The site on this CdiI immunity protein domain-containing protein, from an Acidobacteriota bacterium, poses a mixed chemical problem. Its largely helical face sets aromatic and aliphatic side chains beside exposed glycine backbone and charges of both signs, so a binder has to cover nonpolar surface while finding partners for the polar groups.

The target sequence is: MNDYRFKFAELYQFFGGYFYQGWAADYRWEGVNPNFAAVVRHFKAVNPPIMVSRVRNQLEDLLALELGEEELTAALNKLGNNYRPLAEQSTNRRWLEQILEILGESPTSSRVLRELQ

The starting design, a 92-residue minibinder, is: MDEEKRRLLLEFVREGRRWFEEHGSTPILEPIYNPDDGTYYVELDGYRVEFERESQAWRFIRAYRAMRYAGMSDEEIAERLAKYKLSVRRVA

Computed backbone of the complex, before any changes:
Amino acid sequence: MNDYRFKFAELYQFFGGYFYQGWAADYRWEGVNPNFAAVVRHFKAVNPPIMVSRVRNQLEDLLALELGEEELTAALNKLGNNYRPLAEQSTNRRWLEQILEILGESPTSSRVLRELQ
Amino acid sequence: MDEEKRRLLLEFVREGRRWFEEHGSTPILEPIYNPDDGTYYVELDGYRVEFERESQAWRFIRAYRAMRYAGMSDEEIAERLAKYKLSVRRVA
């Protein structure tokens, strides 16, 4: 539905930009461990705090909808996500909650400034 | 470095700044598949930036957005983006 990309535009740019098809392979070449937590910490390290806050706020808004797993899968697909938590024996809700927790960590915990060059 | 590439990238970036000033956020940018030659592009206001792979387009988008929110000048943004493997053209 077109509403997801407009209502959750920051999430669309986040999932499309960091969890696109083939993300794990490409991330290895950028010197970051190819797991989702490393990708989220990389996002925090190379982006201004205002962008991180906008993604965090919209993620909170998405979780507040209390969608079931099938509905979450559909919403995340519309938002450009290609991470598959089931391959890691997890759920989309648990995965999104883990992302939210990481986004709340200290901003100095990791930094990859060379990505902007 | 192609001077036309830099000039066109600067125009793309300037259109993005105008959007940013009006809306307080970047435009929604996404790779669009071109089936004629199997490439991907990002387009804004008649300027098309072209890439061989979807991941390259997303890298460009990520970099652009980060630099815009960081408050970098249009000229600095365009100069850094010009180092990417891409082509750019006006598409009317």

All structures and binding effects described here, however plausible, are computed predictions and have not been measured.

The starting binder meets the target with a loop and its second helix. From the loop, Gly24, Ile28, Leu29 and Glu30 reach target residues including Arg5, Phe6, Tyr12, Gln13 and Arg54. From the helix, Ser55, Trp58 and Arg62 lie along the target's Gly16 to Tyr20 stretch, while Arg65 and Tyr69 meet its Glu10 and Met51. Each candidate is built on, and compared with, the best design so far, called the incumbent.

The first candidate has glutamate in place of Tyr47, on the binder's third strand, and is predicted to be advantageous. Neither residue makes steady contact with the target, so the interface offers no explanation, though an effect on the binder's own fold or charge is possible. This becomes the incumbent.

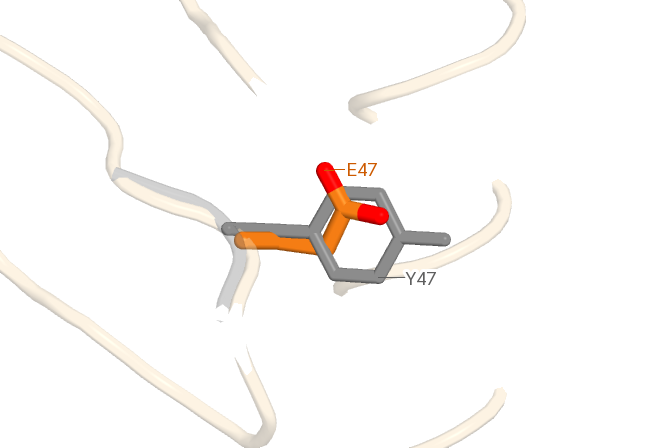
Glutamate in place of binder Tyr47, with no target residue near enough to draw; close-ups show old side chains in gray, new ones in orange and target residues in blue. In every panel, a dashed line is a polar contact in that particular model; the text follows the consensus of the predictions, so the two can differ.

Valine in place of Glu30, in the binder's loop, is predicted to be neutral. Glutamate forms a salt bridge with the target's Arg5 and both hydrogen-bonds to and rests against its Tyr12. Valine keeps only the nonpolar contact, which suggests that the polar bonds add little net benefit. The incumbent stands.

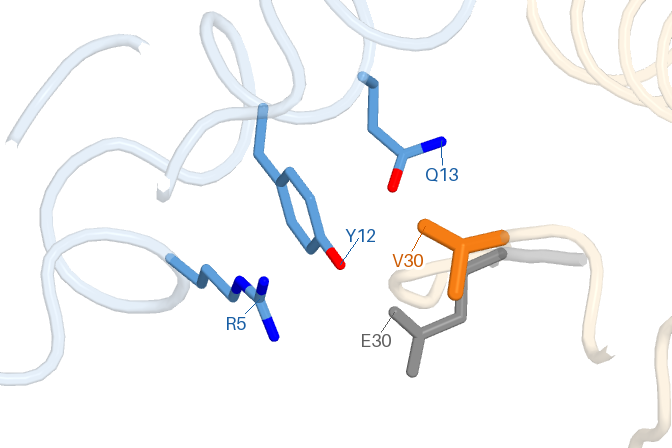
Valine in place of binder Glu30, with target Arg5, Tyr12 and Gln13.

With tyrosine in place of Trp19 in the first helix and arginine in place of Tyr84 in a later loop, the binder is more likely to bind, by the model. Position 19 stays off the interface, while Arg84 just grazes the target's Gln117. Elsewhere, binder Arg59 comes to rest on target Tyr20. That contact may help, but neither change can be credited alone. Both are carried forward.

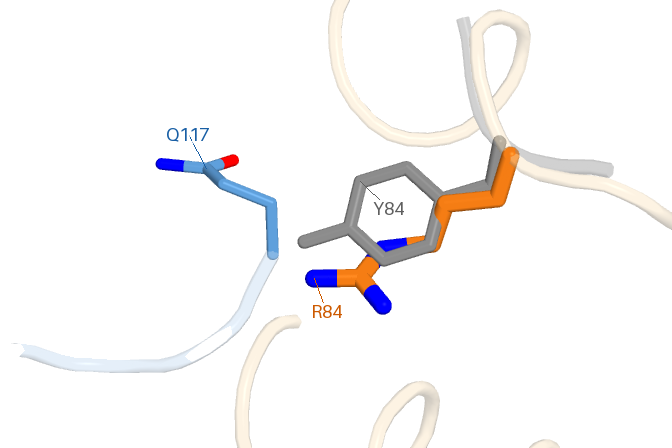
Arginine in place of binder Tyr84, with target Gln117.

Lysine in place of Ala70, on the second helix, is predicted to be tolerated, without a gain. Alanine only brushes the target's Pro48, whereas lysine lies against it and hydrogen-bonds to the backbone of target Val46. The neighboring binder Tyr69, however, loses its packing against target Ile50 and Arg54, so the effects may cancel. Alanine stays.

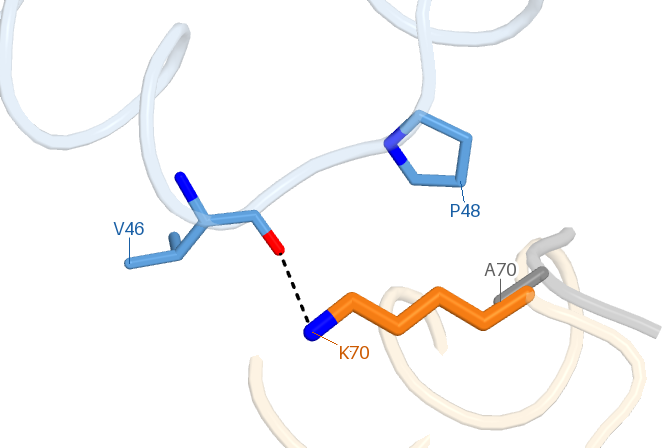
Lysine in place of binder Ala70, with target Val46 and Pro48.

The next candidate carries tyrosine in place of Leu29 and lysine in place of Glu30, both in the loop. The predicted effect is strongly negative. The model can no longer place the binder reliably, leaving no trustworthy new contacts. A bulky ring might disturb the backbone hydrogen bond from position 29 to target Gln13, and lysine reverses the charge facing target Arg5. This candidate cannot separate the two, and both are dropped.

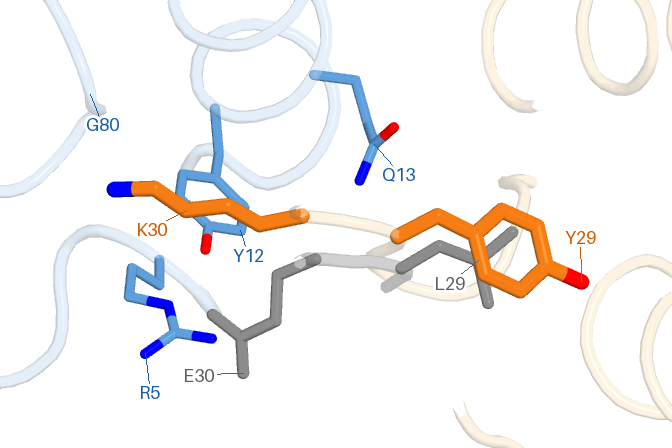
Tyrosine in place of binder Leu29 and lysine in place of Glu30, with target Arg5, Tyr12, Gln13 and Gly80.

Tyrosine in place of the binder's Phe20, in the first helix, together with alanine in place of loop residue Ser25, is predicted to be neutral. Neither ring at position 20 engages the target, and alanine skims the target's Glu10 and Arg54 just as serine does. The serine hydroxyl appears dispensable, and the incumbent is unchanged.

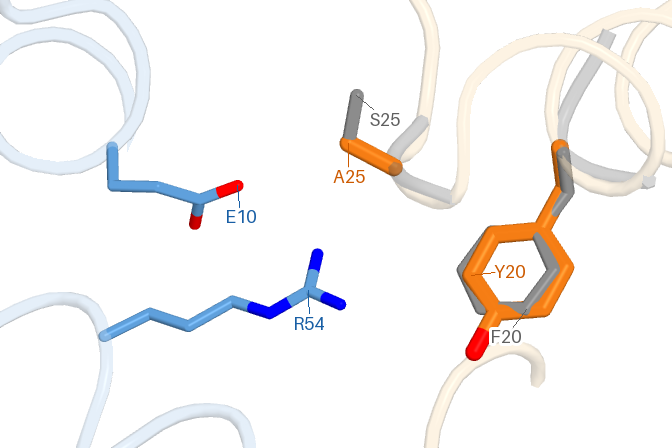
Tyrosine in place of binder Phe20 and alanine in place of Ser25, with target Glu10 and Arg54.

A candidate with lysine in place of Glu30, valine in place of Ile61 on the second helix, and alanine in place of Arg84 is expected to be a weaker binder. Lys30 still hydrogen-bonds to target Tyr12, but brings a positive charge close to Arg5. Position 61 remains marginal to target Gln13, and Ala84 settles against target Leu116. Binder Trp58 trades packing on target Tyr12 for a hydrogen bond to the Gly16 backbone, Ser55 gains contact with target Asp26, and Arg59 leaves target Tyr20. Since valine at position 30 is tolerated, repulsion is a likelier contributor than the missing salt bridge, though the other changes may share the blame. None is kept.

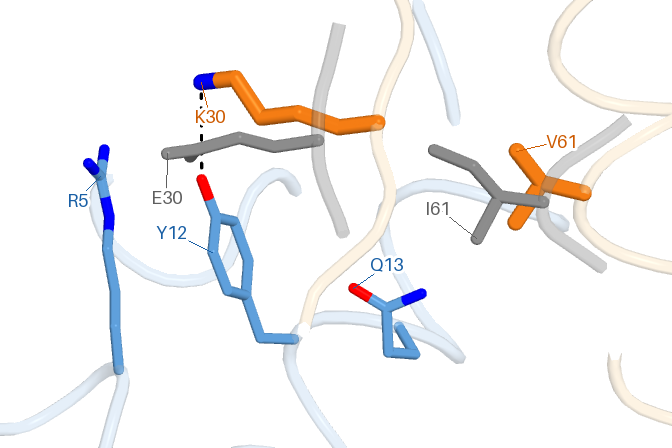
Lysine in place of binder Glu30 and valine in place of Ile61, with target Arg5, Tyr12 and Gln13.

Alanine in place of Ser55 and methionine in place of Arg62, both on the second helix, are together predicted to be highly damaging. Alanine preserves the contact with target Tyr20. Methionine covers the target's Gly17 and Tyr18 and adds Gln13, but cannot donate arginine's hydrogen bond to the Gly17 backbone. Binder Arg59 also slips off Tyr20. The lost bond is a plausible cause, although it is not isolated, and the incumbent holds.

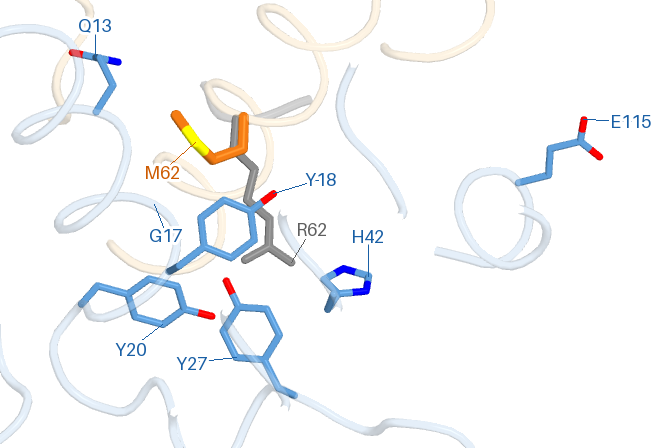
Methionine in place of binder Arg62, with target residues including Gln13, Gly17, Tyr18 and Glu115.

With valine in place of Leu29 in the loop, the design is much less likely to bind, by the model. The backbone hydrogen bond to target Gln13 survives, so the contacts do not account for the loss. Leucine may support the loop's shape in a way that a shorter, beta-branched side chain cannot. It is retained.

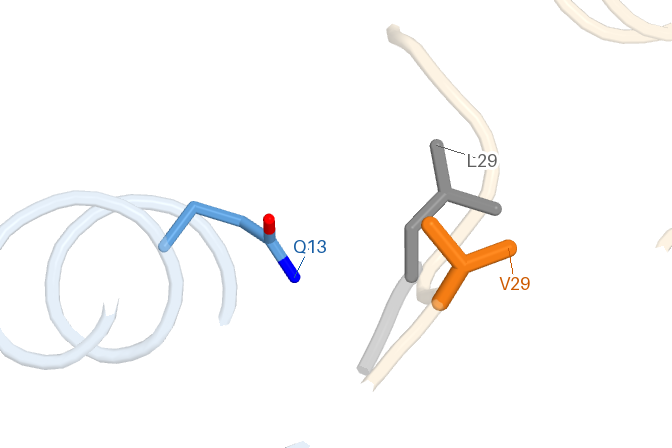
Valine in place of binder Leu29, with target Gln13.

Aspartate in place of Gly24, also in the loop, is predicted to be neutral. It keeps the backbone hydrogen bond to target Arg54 and adds a salt bridge to the same residue. An exposed ion pair may barely repay the cost of shedding water. Glycine remains.

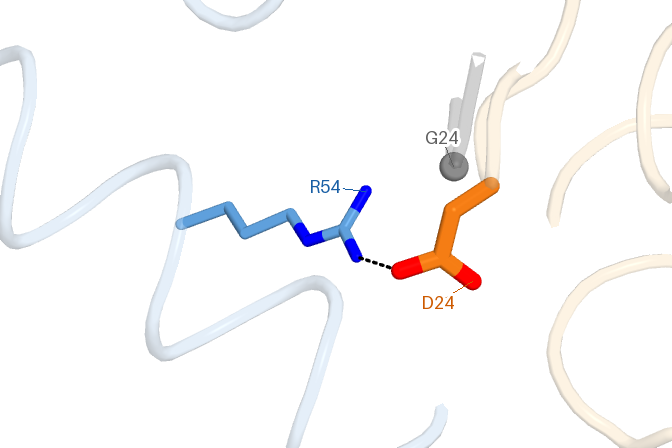
Aspartate in place of binder Gly24, with target Arg54.

Alanine in place of Leu29 is predicted to be severely deleterious. Where leucine's backbone bonds to target Gln13, the alanine variant has no dependable bound arrangement. Alanine has the same backbone groups, so, taken with the valine and tyrosine candidates, this suggests that leucine's particular size and shape hold the loop in position. The change is discarded.

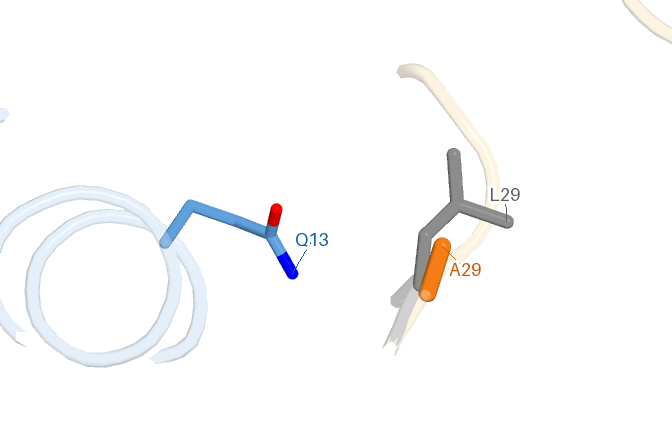
Alanine in place of binder Leu29, with target Gln13.

Another candidate combines lysine in place of Arg62 and tyrosine in place of Arg65, on the second helix, with isoleucine in place of Arg84. It is expected to be a far weaker binder, and its placement on the target is uncertain. Lysine keeps the charge but lacks the flat guanidinium group suited to the target's Gly17 and Tyr18, and tyrosine cannot replace the salt bridge to target Glu10. Either could matter more than the faint touch of Arg84 on target Gln117. All three arginines stay.

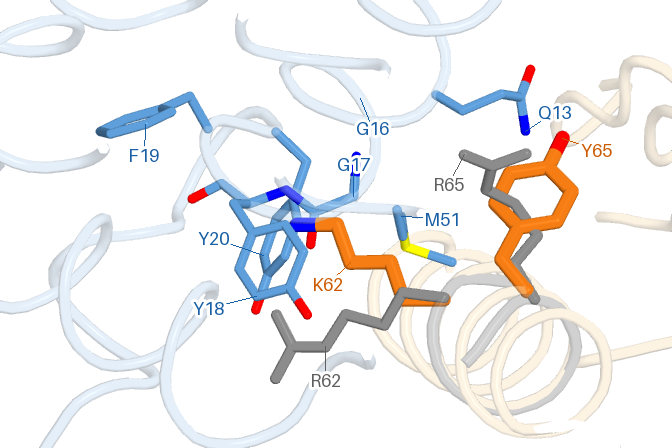
Lysine in place of binder Arg62 and tyrosine in place of Arg65, laid onto the incumbent's pose, with target residues including Gln13, Gly17, Tyr18 and Met51.

For asparagine in place of Arg59, isoleucine in place of Arg65 and glycine in place of Ala70, all on the second helix, the predicted effect is sharply negative. Asn59 loses target Tyr20. Ile65 still lies against the target's Gln13 and Met51 but forfeits the Glu10 salt bridge, and Gly70 remains on the fringe of Pro48. The loop shifts too: binder Ile28 exchanges target Ala9 for Arg5, and Leu29 loses its bond to Gln13. An unpaired Glu10 and a more flexible helix could both contribute. The incumbent remains.

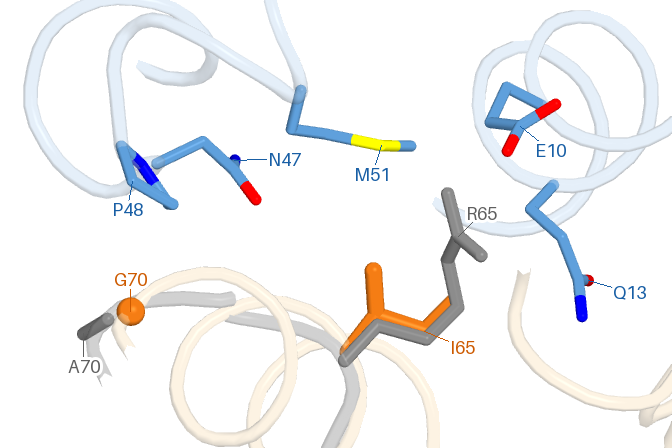
Isoleucine in place of binder Arg65 and glycine in place of Ala70, with target Glu10, Gln13, Asn47, Pro48 and Met51.

Asparagine in place of Trp58 and phenylalanine in place of Arg59, neighbors on the second helix, are predicted to be very damaging. No reliable complex emerges. In the incumbent, the indole spreads over the target's Tyr12, Gly16, Gly17 and Tyr20, and Arg59 also leans on Tyr20. Glycines leave room for a broad ring, which a small amide probably cannot fill, though phenylalanine may also be at fault. Neither is adopted.

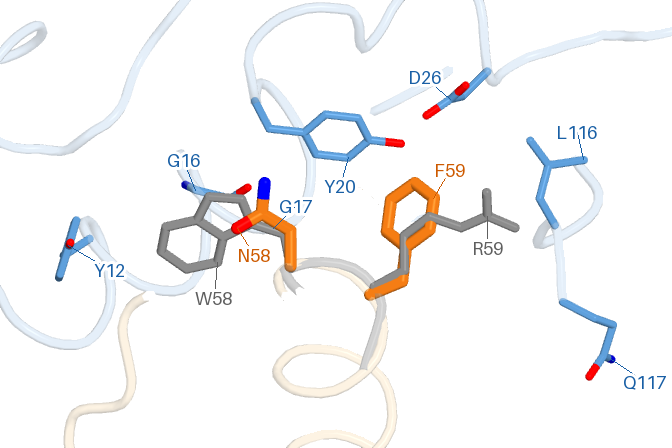
Asparagine in place of binder Trp58 and phenylalanine in place of Arg59, laid onto the incumbent's pose, with target residues including Tyr12, Gly16, Gly17 and Tyr20.

Leucine in place of Arg6 in the first helix, threonine in place of Asp37 in a loop and tryptophan in place of Tyr40 on the second strand are jointly predicted to be beneficial. None of these positions steadily touches the target, before or after. Yet binder Arg59 now packs against target Asp26, and both Arg59 and Arg62 form salt bridges with target Glu115. The changes may subtly reposition the second helix, with no way to credit any one. This becomes the incumbent.

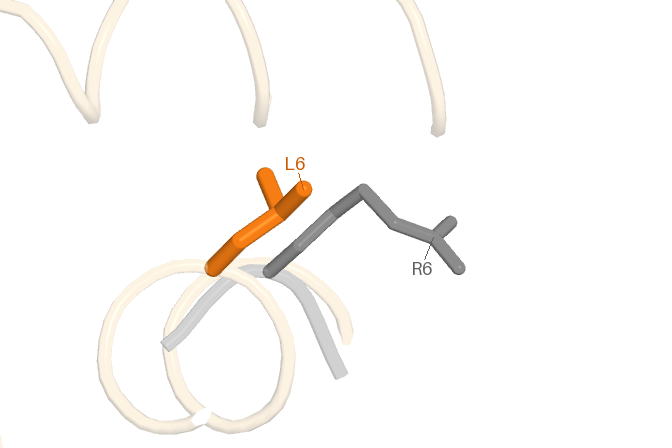
Leucine in place of binder Arg6, with no target residue near enough to draw.

With arginine in place of loop residue Ile28, and phenylalanine in place of Arg59 and glycine in place of Arg65 on the second helix, the design is far less likely to bind, by the model. Its position on the target is unresolved. Arginine plausibly suits the target's nonpolar Phe6, Ala9 and Tyr12 less well than isoleucine. Phe59 can supply neither the salt bridge to target Glu115 nor arginine's side-chain hydrogen bonding, and Gly65 has no side chain for target Glu10, Gln13 or Met51. All three are dropped.

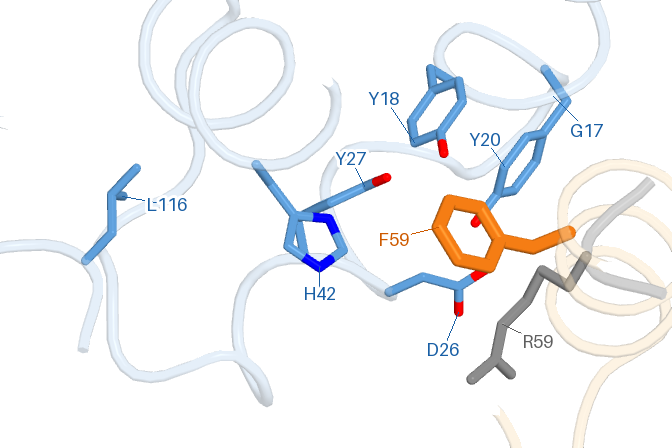
Phenylalanine in place of binder Arg59, with target residues including Tyr20, Asp26, Tyr27 and Leu116.

The best design overall has leucine in place of Arg6, tyrosine in place of Trp19, threonine in place of Asp37, tryptophan in place of Tyr40, glutamate in place of Tyr47 and arginine in place of Tyr84. It is expected to be a much stronger binder than the start, with a confidently modelled interface.

Its sequence is: MDEEKLRLLLEFVREGRRYFEEHGSTPILEPIYNPDTGTWYVELDGERVEFERESQAWRFIRAYRAMRYAGMSDEEIAERLAKRKLSVRRVA

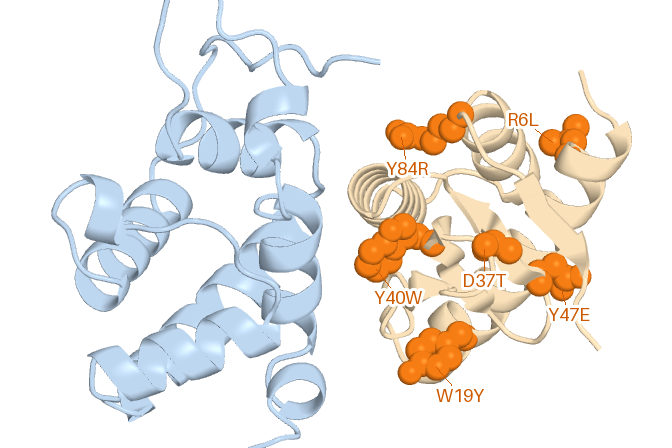
The final complex, with the target in pale blue, the binder in pale orange and side chains that differ from the start as orange spheres.

The predictions favor a binder that keeps an aliphatic Ile28 on the target's Phe6, Ala9 and Tyr12, the broad ring of Trp58 over its Gly16 and Gly17, and Tyr69 against its Pro48, Met51 and Arg54. They also favor arginines that both pack and pair: binder Arg59 with target Tyr20 and Glu115, Arg62 with the Gly17 backbone, Tyr18 and Glu115, and Arg65 with Glu10 and Met51. These preferences rest on combined changes, and Tyr69 is never varied. The clearest single requirement is leucine at binder position 29, whose backbone meets target Gln13.

Binder position 30 accepts glutamate or valine, but a positive charge beside target Arg5 looks best avoided, as does trading the interface arginines for uncharged residues. Extra polar bonds from positions 24 and 70 bring no predicted gain. The modelled improvements come from changes at or beyond the edge of the interface, with the central side chains left intact.